# Nanobody edits against ketohydroxyglutarate aldolase

The target is ketohydroxyglutarate aldolase from Cyanobacteriota, possibly a single domain of it.

Target sequence: MSEVNLSVLVKDQYRERILEVVAALQADGMKVEQLMEQIGVIAGSIDSTKLAGIERIEGVSAVELAQGYQLEPPTSEIQ

Starting nanobody, numbered sequentially: EVQLVESGGGLVQPGGSLTLSCAASGFISSNSIMAWYRQAPGKKRELVAAIISESLIMYMDSVKGRFTISRDNAKNSVYLQMNSLRAEDTAVYYCARFNSSHKYFDSWGQGTLVTVSS

Co-folded model of the target and the binder:
């Protein structure tokens, strides 16, 4: 099964309780790889079949999937 | 229900060291998140360090390289080794546990005071 990389944005009112959100993400199968508490972002990976549950967690504002740079090789960037 | 008791706080000179301990009265799962917070007078409580998993430990930027969080599962305890202490580290330090469901509120200790003063 494929893992996908994702970033989870935490709701502003939950930023002081960000570890509660991290614990819930881990319980739903997210492997947390980085915590950027100052900007409220939790990054890591998850099995793609478990992705929908992540959006339902209290304190999650948004979930962004990582997209590879699939359009062009190095130095040719889409802005 | 788990109760957490912090100890090891005290008065120390700048540049000094202290080890804080957090003993739990009940079983703490090895996959619970354990953390230290602190609160200085007139300021918001802030996250200092956390054991998020066996492979991920988090520190706030201002304590990186000076503080070390660790866990001793045999003693059901969590520690914070604080070195090179500064005046801005003065605060009440709290141990906390976060479980996986957030529905069962995390456990907090009563705190232990650390005062860094010359």
């Amino acid at each position: 099964m494929s893992e996908v990389n994702l970033s989870v944005l935490v709701k502003d009112q939950y930023r002081e309780r960000i570890l509660e959100v991290v614990a819930a993400l881990q319980a739903d199968g997210m492997k947390v790889e980085q915590l950027m508490e100052q900007i409220g972002v939790i990054a890591g990976s998850i099995d793609s079949t478990k992705l929908a549950g992540i959006e339902r967690i209290e304190g999650v504002s948004a979930v962004e999937l990582a997209q590879g740079y699939q359009l062009e090789p190095p130095t040719s960037e889409i802005q | 229900e788990v109760q957490l008791v912090e100890s090891g706080g005290g008065l120390v000179q700048p540049g000094g060291s202290l080890t804080l301990s957090c003993a739990a009265s009940g079983f703490i799962s090895s996959n619970s998140i354990m953390a230290w917070y602190r609160q200085a007078p007139g300021k918001k409580r802030e996250l200092v360090a956390a054991i998020i998993s066996e492979s991920l430990i988090m520190y706030m930027d201002s304590v990186k390289g000076r503080f070390t969080i660790s866990r001793d599962n045999a003693k059901n305890s969590v520690y914070l080794q604080m070195n090179s202490l500064r005046a801005e580290d003065t605060a009440v330090y709290y141990c906390a546990r976060f479980n996986s469901s957030h529905k069962y509120f995390d456990s907090w200790g009563q705190g232990t005071l650390v005062t860094v003063s010359s």

Every structure and effect on binding described here comes from computation, not experiment.

## Candidate 1

Problem: Might the nanobody's M58N/S100M/H102N variant be expected to bind the target more poorly?

Solution: Yes, poorer binding is expected, so the start remains the working design. Originally, CDR2 residue M58 rests against target E37. In CDR3, S100 grazes target A23, A24 and A27, while H102 has no stable partner. The variant cannot be placed reliably, and no single edit can be blamed.

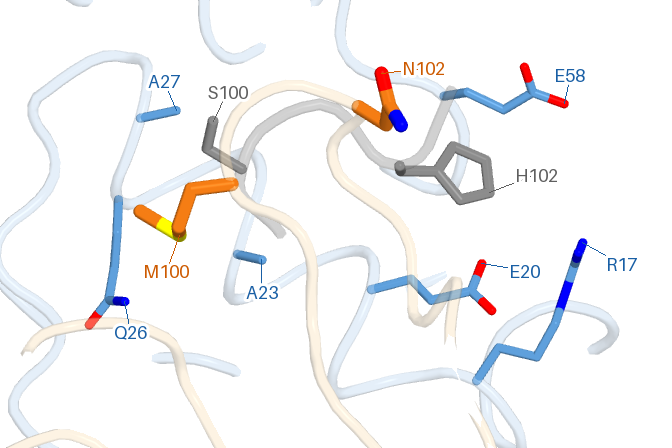
S100M and H102N overlaid on the earlier pose, old side chains gray and new orange, with target residues including E20, A23 and A27 in blue. Each close-up shows one of several predicted models, with close polar atoms joined by dashes; only those that persist from model to model count as bonds in the text.

## Candidate 2

Problem: What does S100F alone do to predicted affinity?

Solution: It reduces it. The small serine skims the target's helical A23, A24 and A27, whereas phenylalanine leaves the binding mode uncertain. A large ring may fit poorly so near the helix.

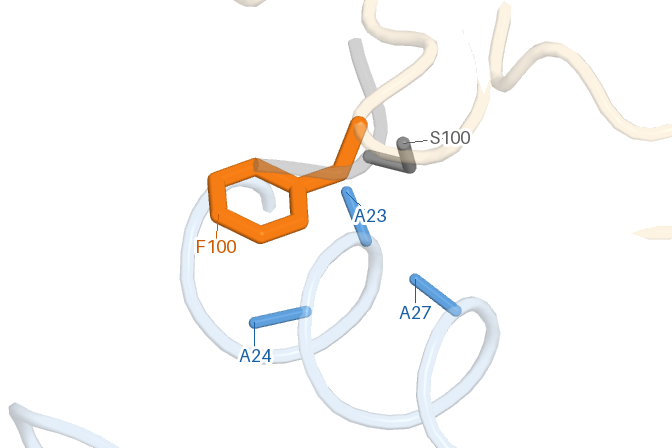
S100F beside target A23, A24 and A27.

## Candidate 3

Problem: Would L56T/S100M/D106Y bind less well than the working design?

Solution: Yes, less well, by prediction. Beforehand, L56 in CDR2 lies against target strand residues V32 and E33, S100 brushes the target helix, and D106 in CDR3 sits near the similarly charged target E20. No dependable complex emerges. Any relief from removing that charge appears to be outweighed.

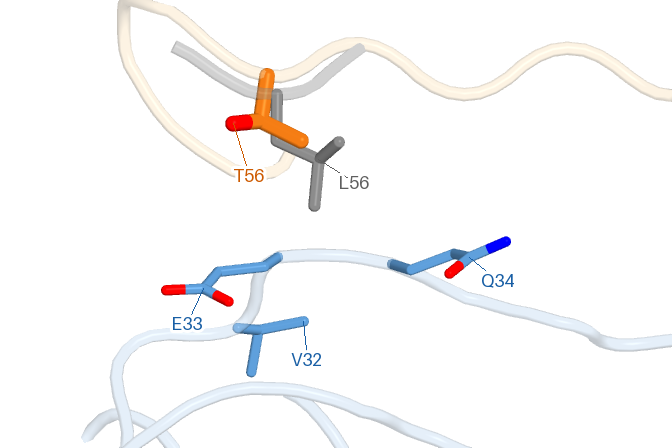
L56T overlaid on the earlier pose, with target V32, E33 and Q34.

## Candidate 4

Problem: Might A50L/I52V/L56I be expected to bind more poorly?

Solution: Yes, weaker binding is expected. In the working design, A50 and I52 both meet target L19, I52 also reaches target L35, and L56 lies along the strand. All three stay hydrophobic, yet the variant's placement is uncertain, suggesting that shape matters in CDR2.

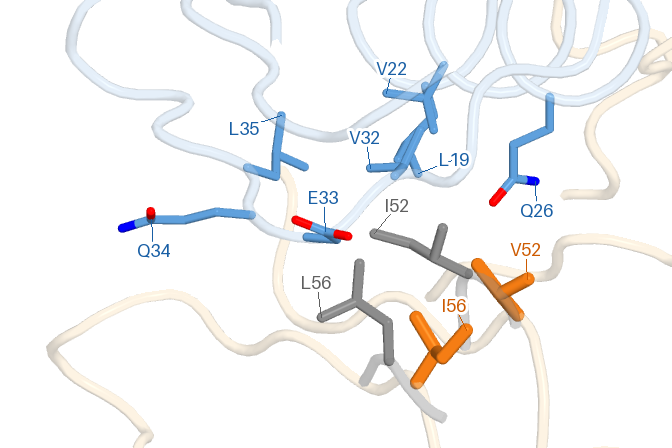
L56I and I52V on the earlier pose, with target L19, V32, E33 and L35.

## Candidate 5

Problem: How does M58F affect predicted affinity?

Solution: It raises it, and M58F joins the working design. Methionine contacts only target E37, while phenylalanine keeps that contact and adds target L35. The ring plausibly buries more of this hydrophobic strand residue.

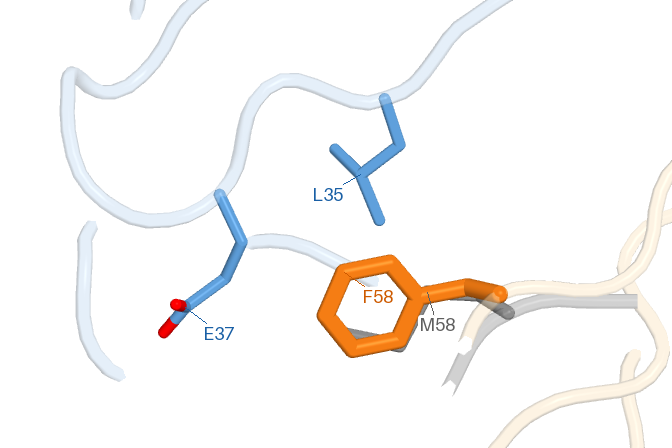
M58F beside target L35 and E37.

## Candidate 6

Problem: Would S53K/F58W/S100I bind less well than the working design?

Solution: Yes, it is predicted to bind far less well. Before editing, S53 grazes target Q26, F58 covers target L35 and E37, and S100 rests on target A23. All three side chains grow, so crowding is possible, but there is no reliable structure to locate it.

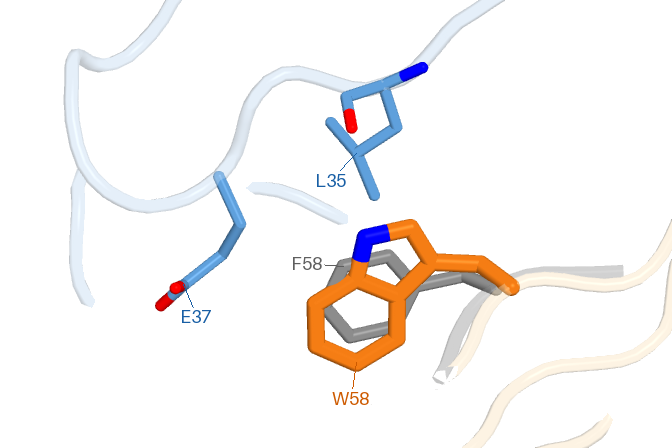
F58W on the earlier pose, with target L35 and E37.

## Candidate 7

Problem: With F58 in place, might S100F be expected to weaken binding?

Solution: Yes, poorer binding is again expected. Phenylalanine contacts target A23 just as serine does, so its bulk earns no new partner. Binder D106 also comes close to target E20, which may add repulsion.

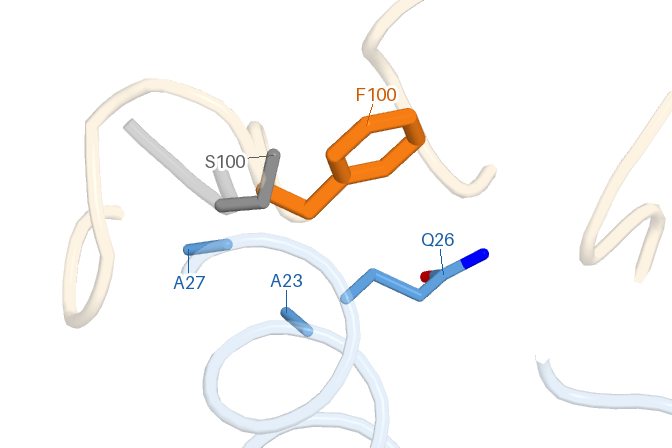
S100F beside target A23, Q26 and A27.

## Candidate 8

Problem: What does L56H/F98M/S100F do to predicted affinity?

Solution: It reduces it greatly. In the working design, L56 spans target V32, E33 and Q34, and F98 in CDR3 presses against target L19 and E20. The variant's contacts are unresolved. S100F is unfavorable alone, but the other edits' shares cannot be separated.

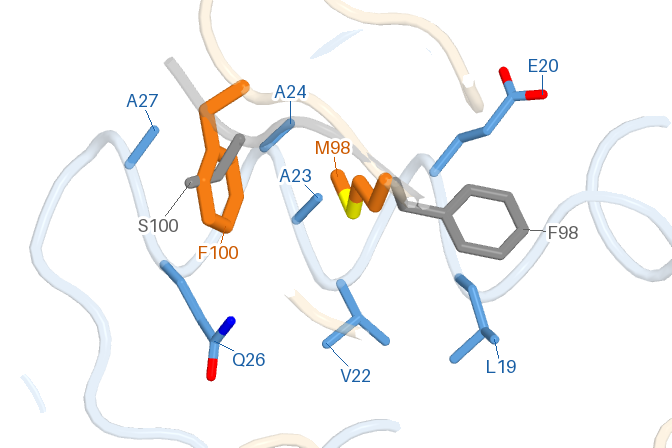
S100F and F98M on the earlier pose, with target L19, E20 and A23.

## Candidate 9

Problem: Would F105N bind less well than the working design?

Solution: No, it is predicted to bind better, and F105N is kept. This CDR3 phenylalanine only brushes target E20, and asparagine makes no lasting contact. Binder D106 ends up near the like charge of target E20, so the contacts do not explain the gain.

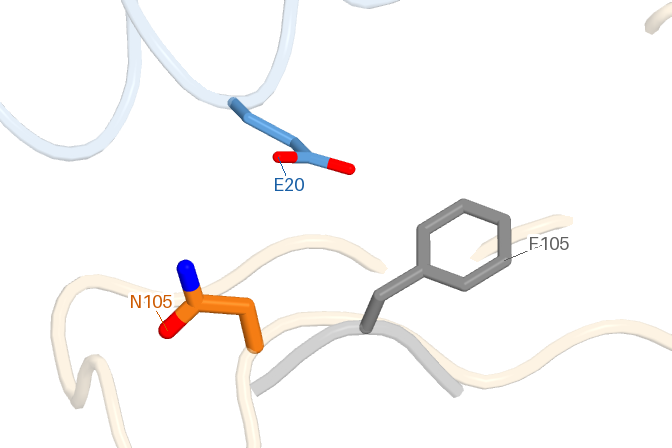
F105N beside target E20.

## Candidate 10

Problem: Might I52N be expected to bind more poorly?

Solution: Yes, far poorer binding is expected. I52 bridges target L19 on a helix and L35 on a strand, while its backbone hydrogen-bonds to target Q26. Asparagine yields no convincing complex, probably because a polar amide is ill suited to two leucines.

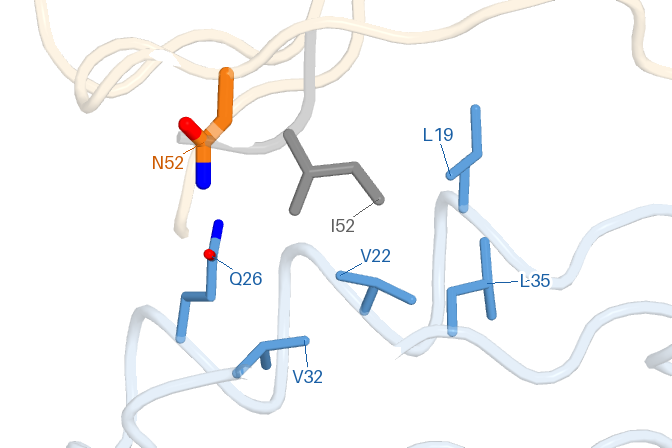
I52N on the earlier pose, with target L19, Q26 and L35.

## Candidate 11

Problem: What happens to predicted affinity with I33F/L56Y/F98Y?

Solution: It falls sharply. I33 in CDR1 normally nestles against target L19, V22 and A23, F98 shares target L19, and L56 follows the strand. The variant has no trustworthy placement. Larger side chains may overfill these sites, though their separate effects are unknown.

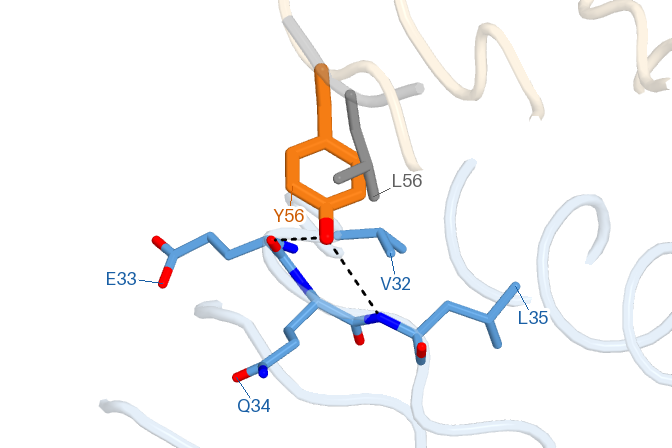
L56Y beside target V32, E33, Q34 and L35.

## Candidate 12

Problem: Would L56R bind less well than the working design?

Solution: Yes, far less well, as modelled. Leucine lies across target V32, E33 and Q34. Arginine could in principle pair with that glutamate, but no clear binding mode appears. Nonpolar packing along the strand seems to matter more than opposite charge.

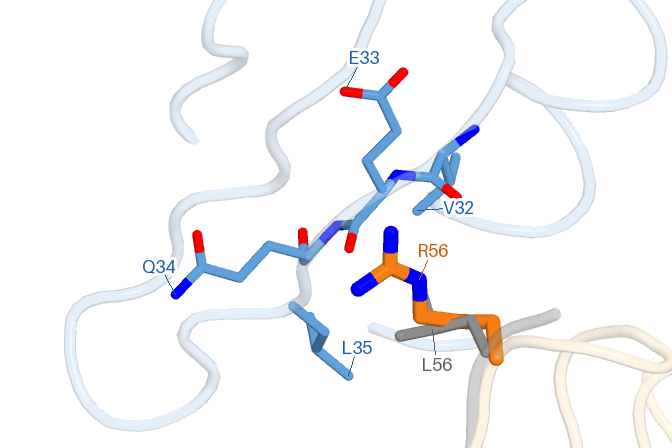
L56R on the earlier pose, with target V32, E33 and Q34.

## Candidate 13

Problem: Might I52R be expected to weaken binding?

Solution: Yes, much weaker binding is expected, with no reliable arrangement of the two proteins. Putting arginine where isoleucine meets target L19 and L35 would probably bury a charge, which is costly without a partner.

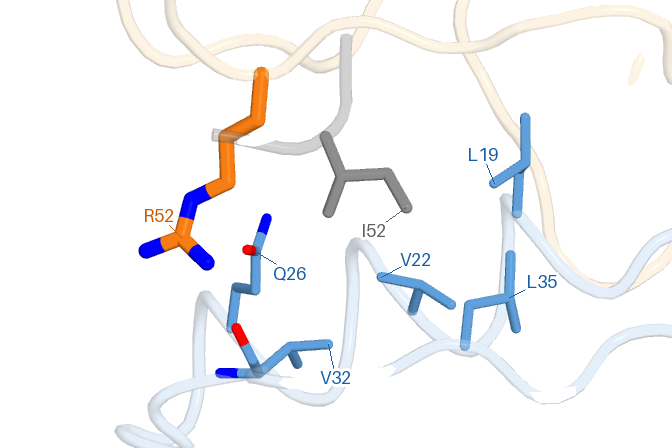
I52R on the earlier pose, with target L19, V22 and L35.

## Candidate 14

Problem: What does I52Y do to predicted affinity?

Solution: It reduces it greatly, and the new contacts are uncertain. Tyrosine offers nonpolar surface but is longer and flatter than isoleucine. Together with asparagine and arginine, it suggests that target L19 and L35 need a partner both compact and hydrophobic.

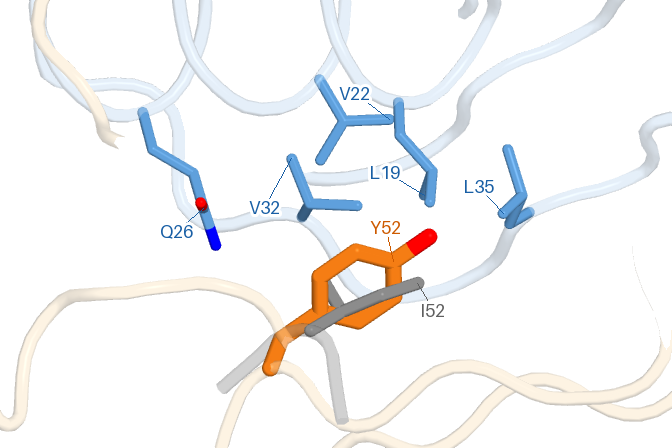
I52Y beside target L19, V22, Q26 and L35.

## Candidate 15

Problem: Would A50V bind less well than the working design?

Solution: Yes, it is predicted to bind far less well. Alanine's methyl group touches target L19, and with just two more carbons the nanobody cannot be positioned confidently. The space is probably tight, which also fits the earlier combination containing A50L.

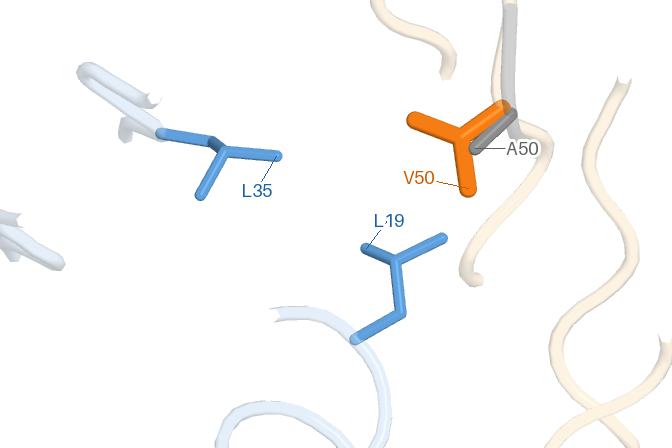
A50V beside target L19 and L35.

## Candidate 16

Problem: Might L56D be expected to bind more poorly?

Solution: Yes, far poorer binding is expected, without a well-defined complex. Aspartate likely gives up leucine's packing along target V32 to Q34 and may repel target E33. Both charges fare badly here, pointing to a nonpolar preference.

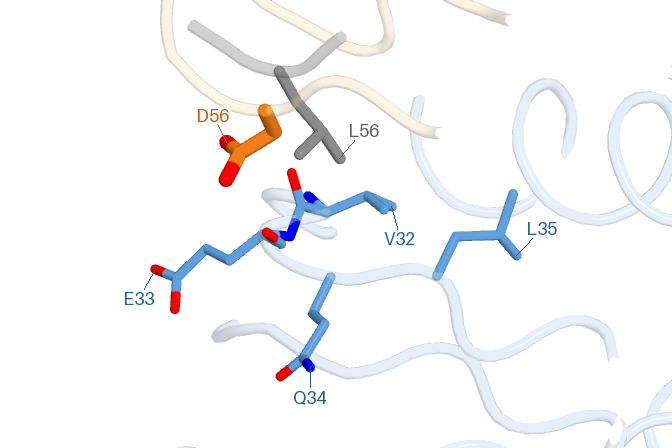
L56D beside target V32, E33 and Q34.

## Candidate 17

Problem: How does I33T/F98P/N99D affect predicted affinity?

Solution: It lowers it sharply. T33 keeps target L19 and gains a hydrogen bond to Q26, but loses V22 and A23. P98 still meets target L19 and E20, and D99 grazes target E20 as well as A23. Elsewhere, binder Y37 loses target L19, and binder D106 leaves target E20. Reduced hydrophobic packing may outweigh the polar gains, though no edit is isolated.

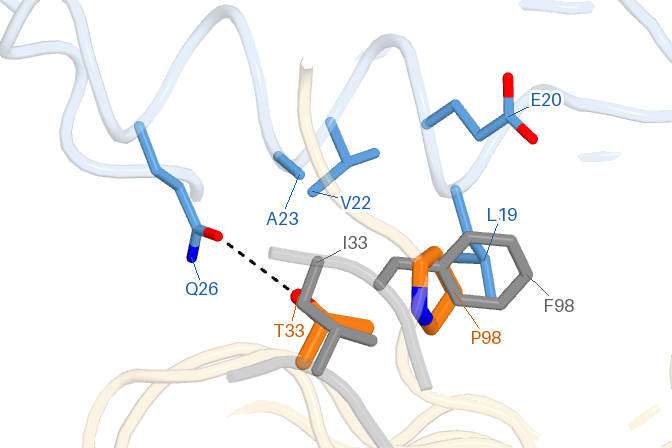
I33T and F98P beside target L19, E20, V22, A23 and Q26.

## Candidate 18

Problem: Would F58D bind less well than the working design?

Solution: Yes, less well, by prediction. Aspartate still touches target L35, but the ring's packing against target E37 gives way to two neighboring negative charges. Repulsion and a smaller contact surface are both plausible costs.

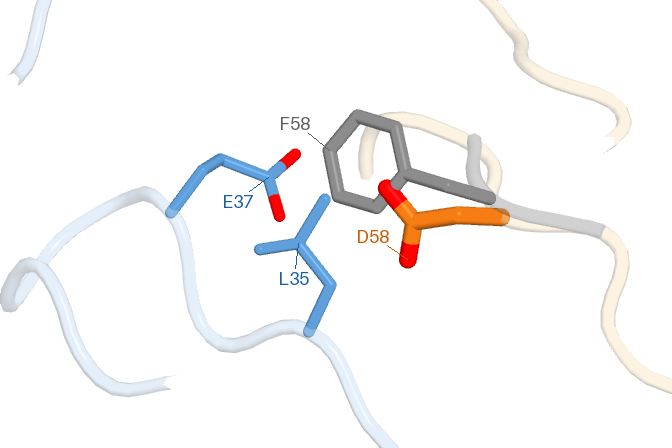
F58D beside target L35 and E37.

## Candidate 19

Problem: Might N99A/K103P/D106S be expected to bind more poorly?

Solution: No, better binding is expected, and all three edits are kept. S106 hydrogen-bonds to target E20, where aspartate placed a like charge. Binder position 99 still only grazes target A23, and binder position 103 still lacks a steady partner. However, binder H102 now reaches target I57, and binder Y104 meets target Y14 and V21. Charge relief and a loop reshaped by proline may both help, but the gain belongs to the set.

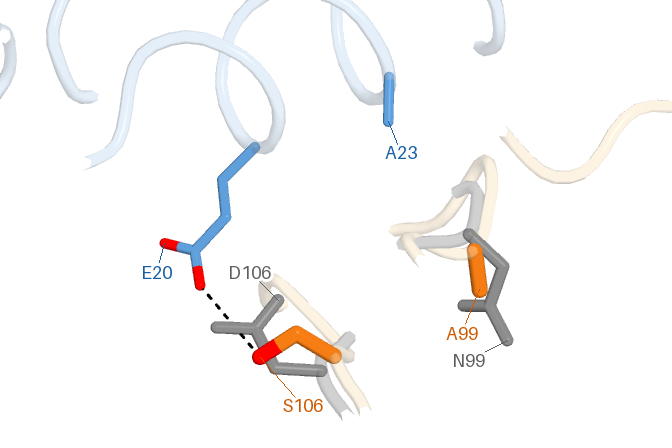
D106S and N99A beside target E20 and A23.

## What the target wants from a binder

Candidate 19 is the best overall, carrying M58F, N99A, K103P, F105N and D106S. It is predicted to bind far better than the start, with moderate confidence in the modelled interface.

Final sequence: EVQLVESGGGLVQPGGSLTLSCAASGFISSNSIMAWYRQAPGKKRELVAAIISESLIFYMDSVKGRFTISRDNAKNSVYLQMNSLRAEDTAVYYCARFASSHPYNSSWGQGTLVTVSS

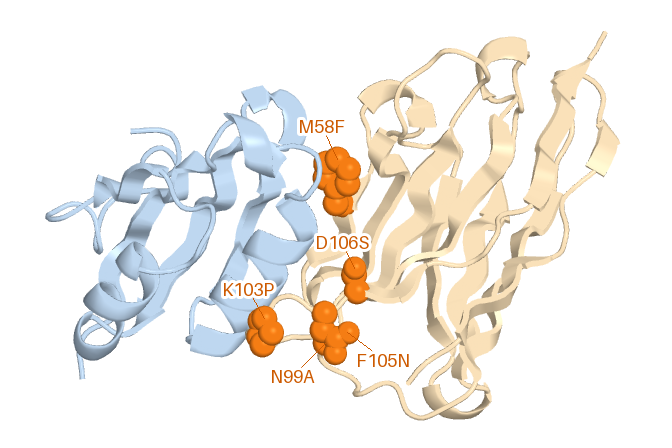
The final complex, with the target pale blue, the binder pale orange and side chains that differ from the start as orange spheres.

The predictions favor a close hydrophobic fit around target L19, supplied by binder I33, Y37, L47, I52 and F98, with a small alanine at position 50. Along target V32 to E37, they favor leucine at binder position 56 and phenylalanine at 58.

CDR3 extends this surface. Its H102 contacts target I57 and hydrogen-bonds to target D28, while its aromatic Y104 lies among target Y14, E20, V21, A24 and E58, bonding to the E58 backbone. Target E16 takes a salt bridge from binder K44, and target E20 a hydrogen bond from the neutral binder S106.

The predictions disfavor extra bulk at binder positions 50 and 100, polar or oversized side chains at 52, either charge at 56, and acidic residues facing target E37 or, more tentatively, E20.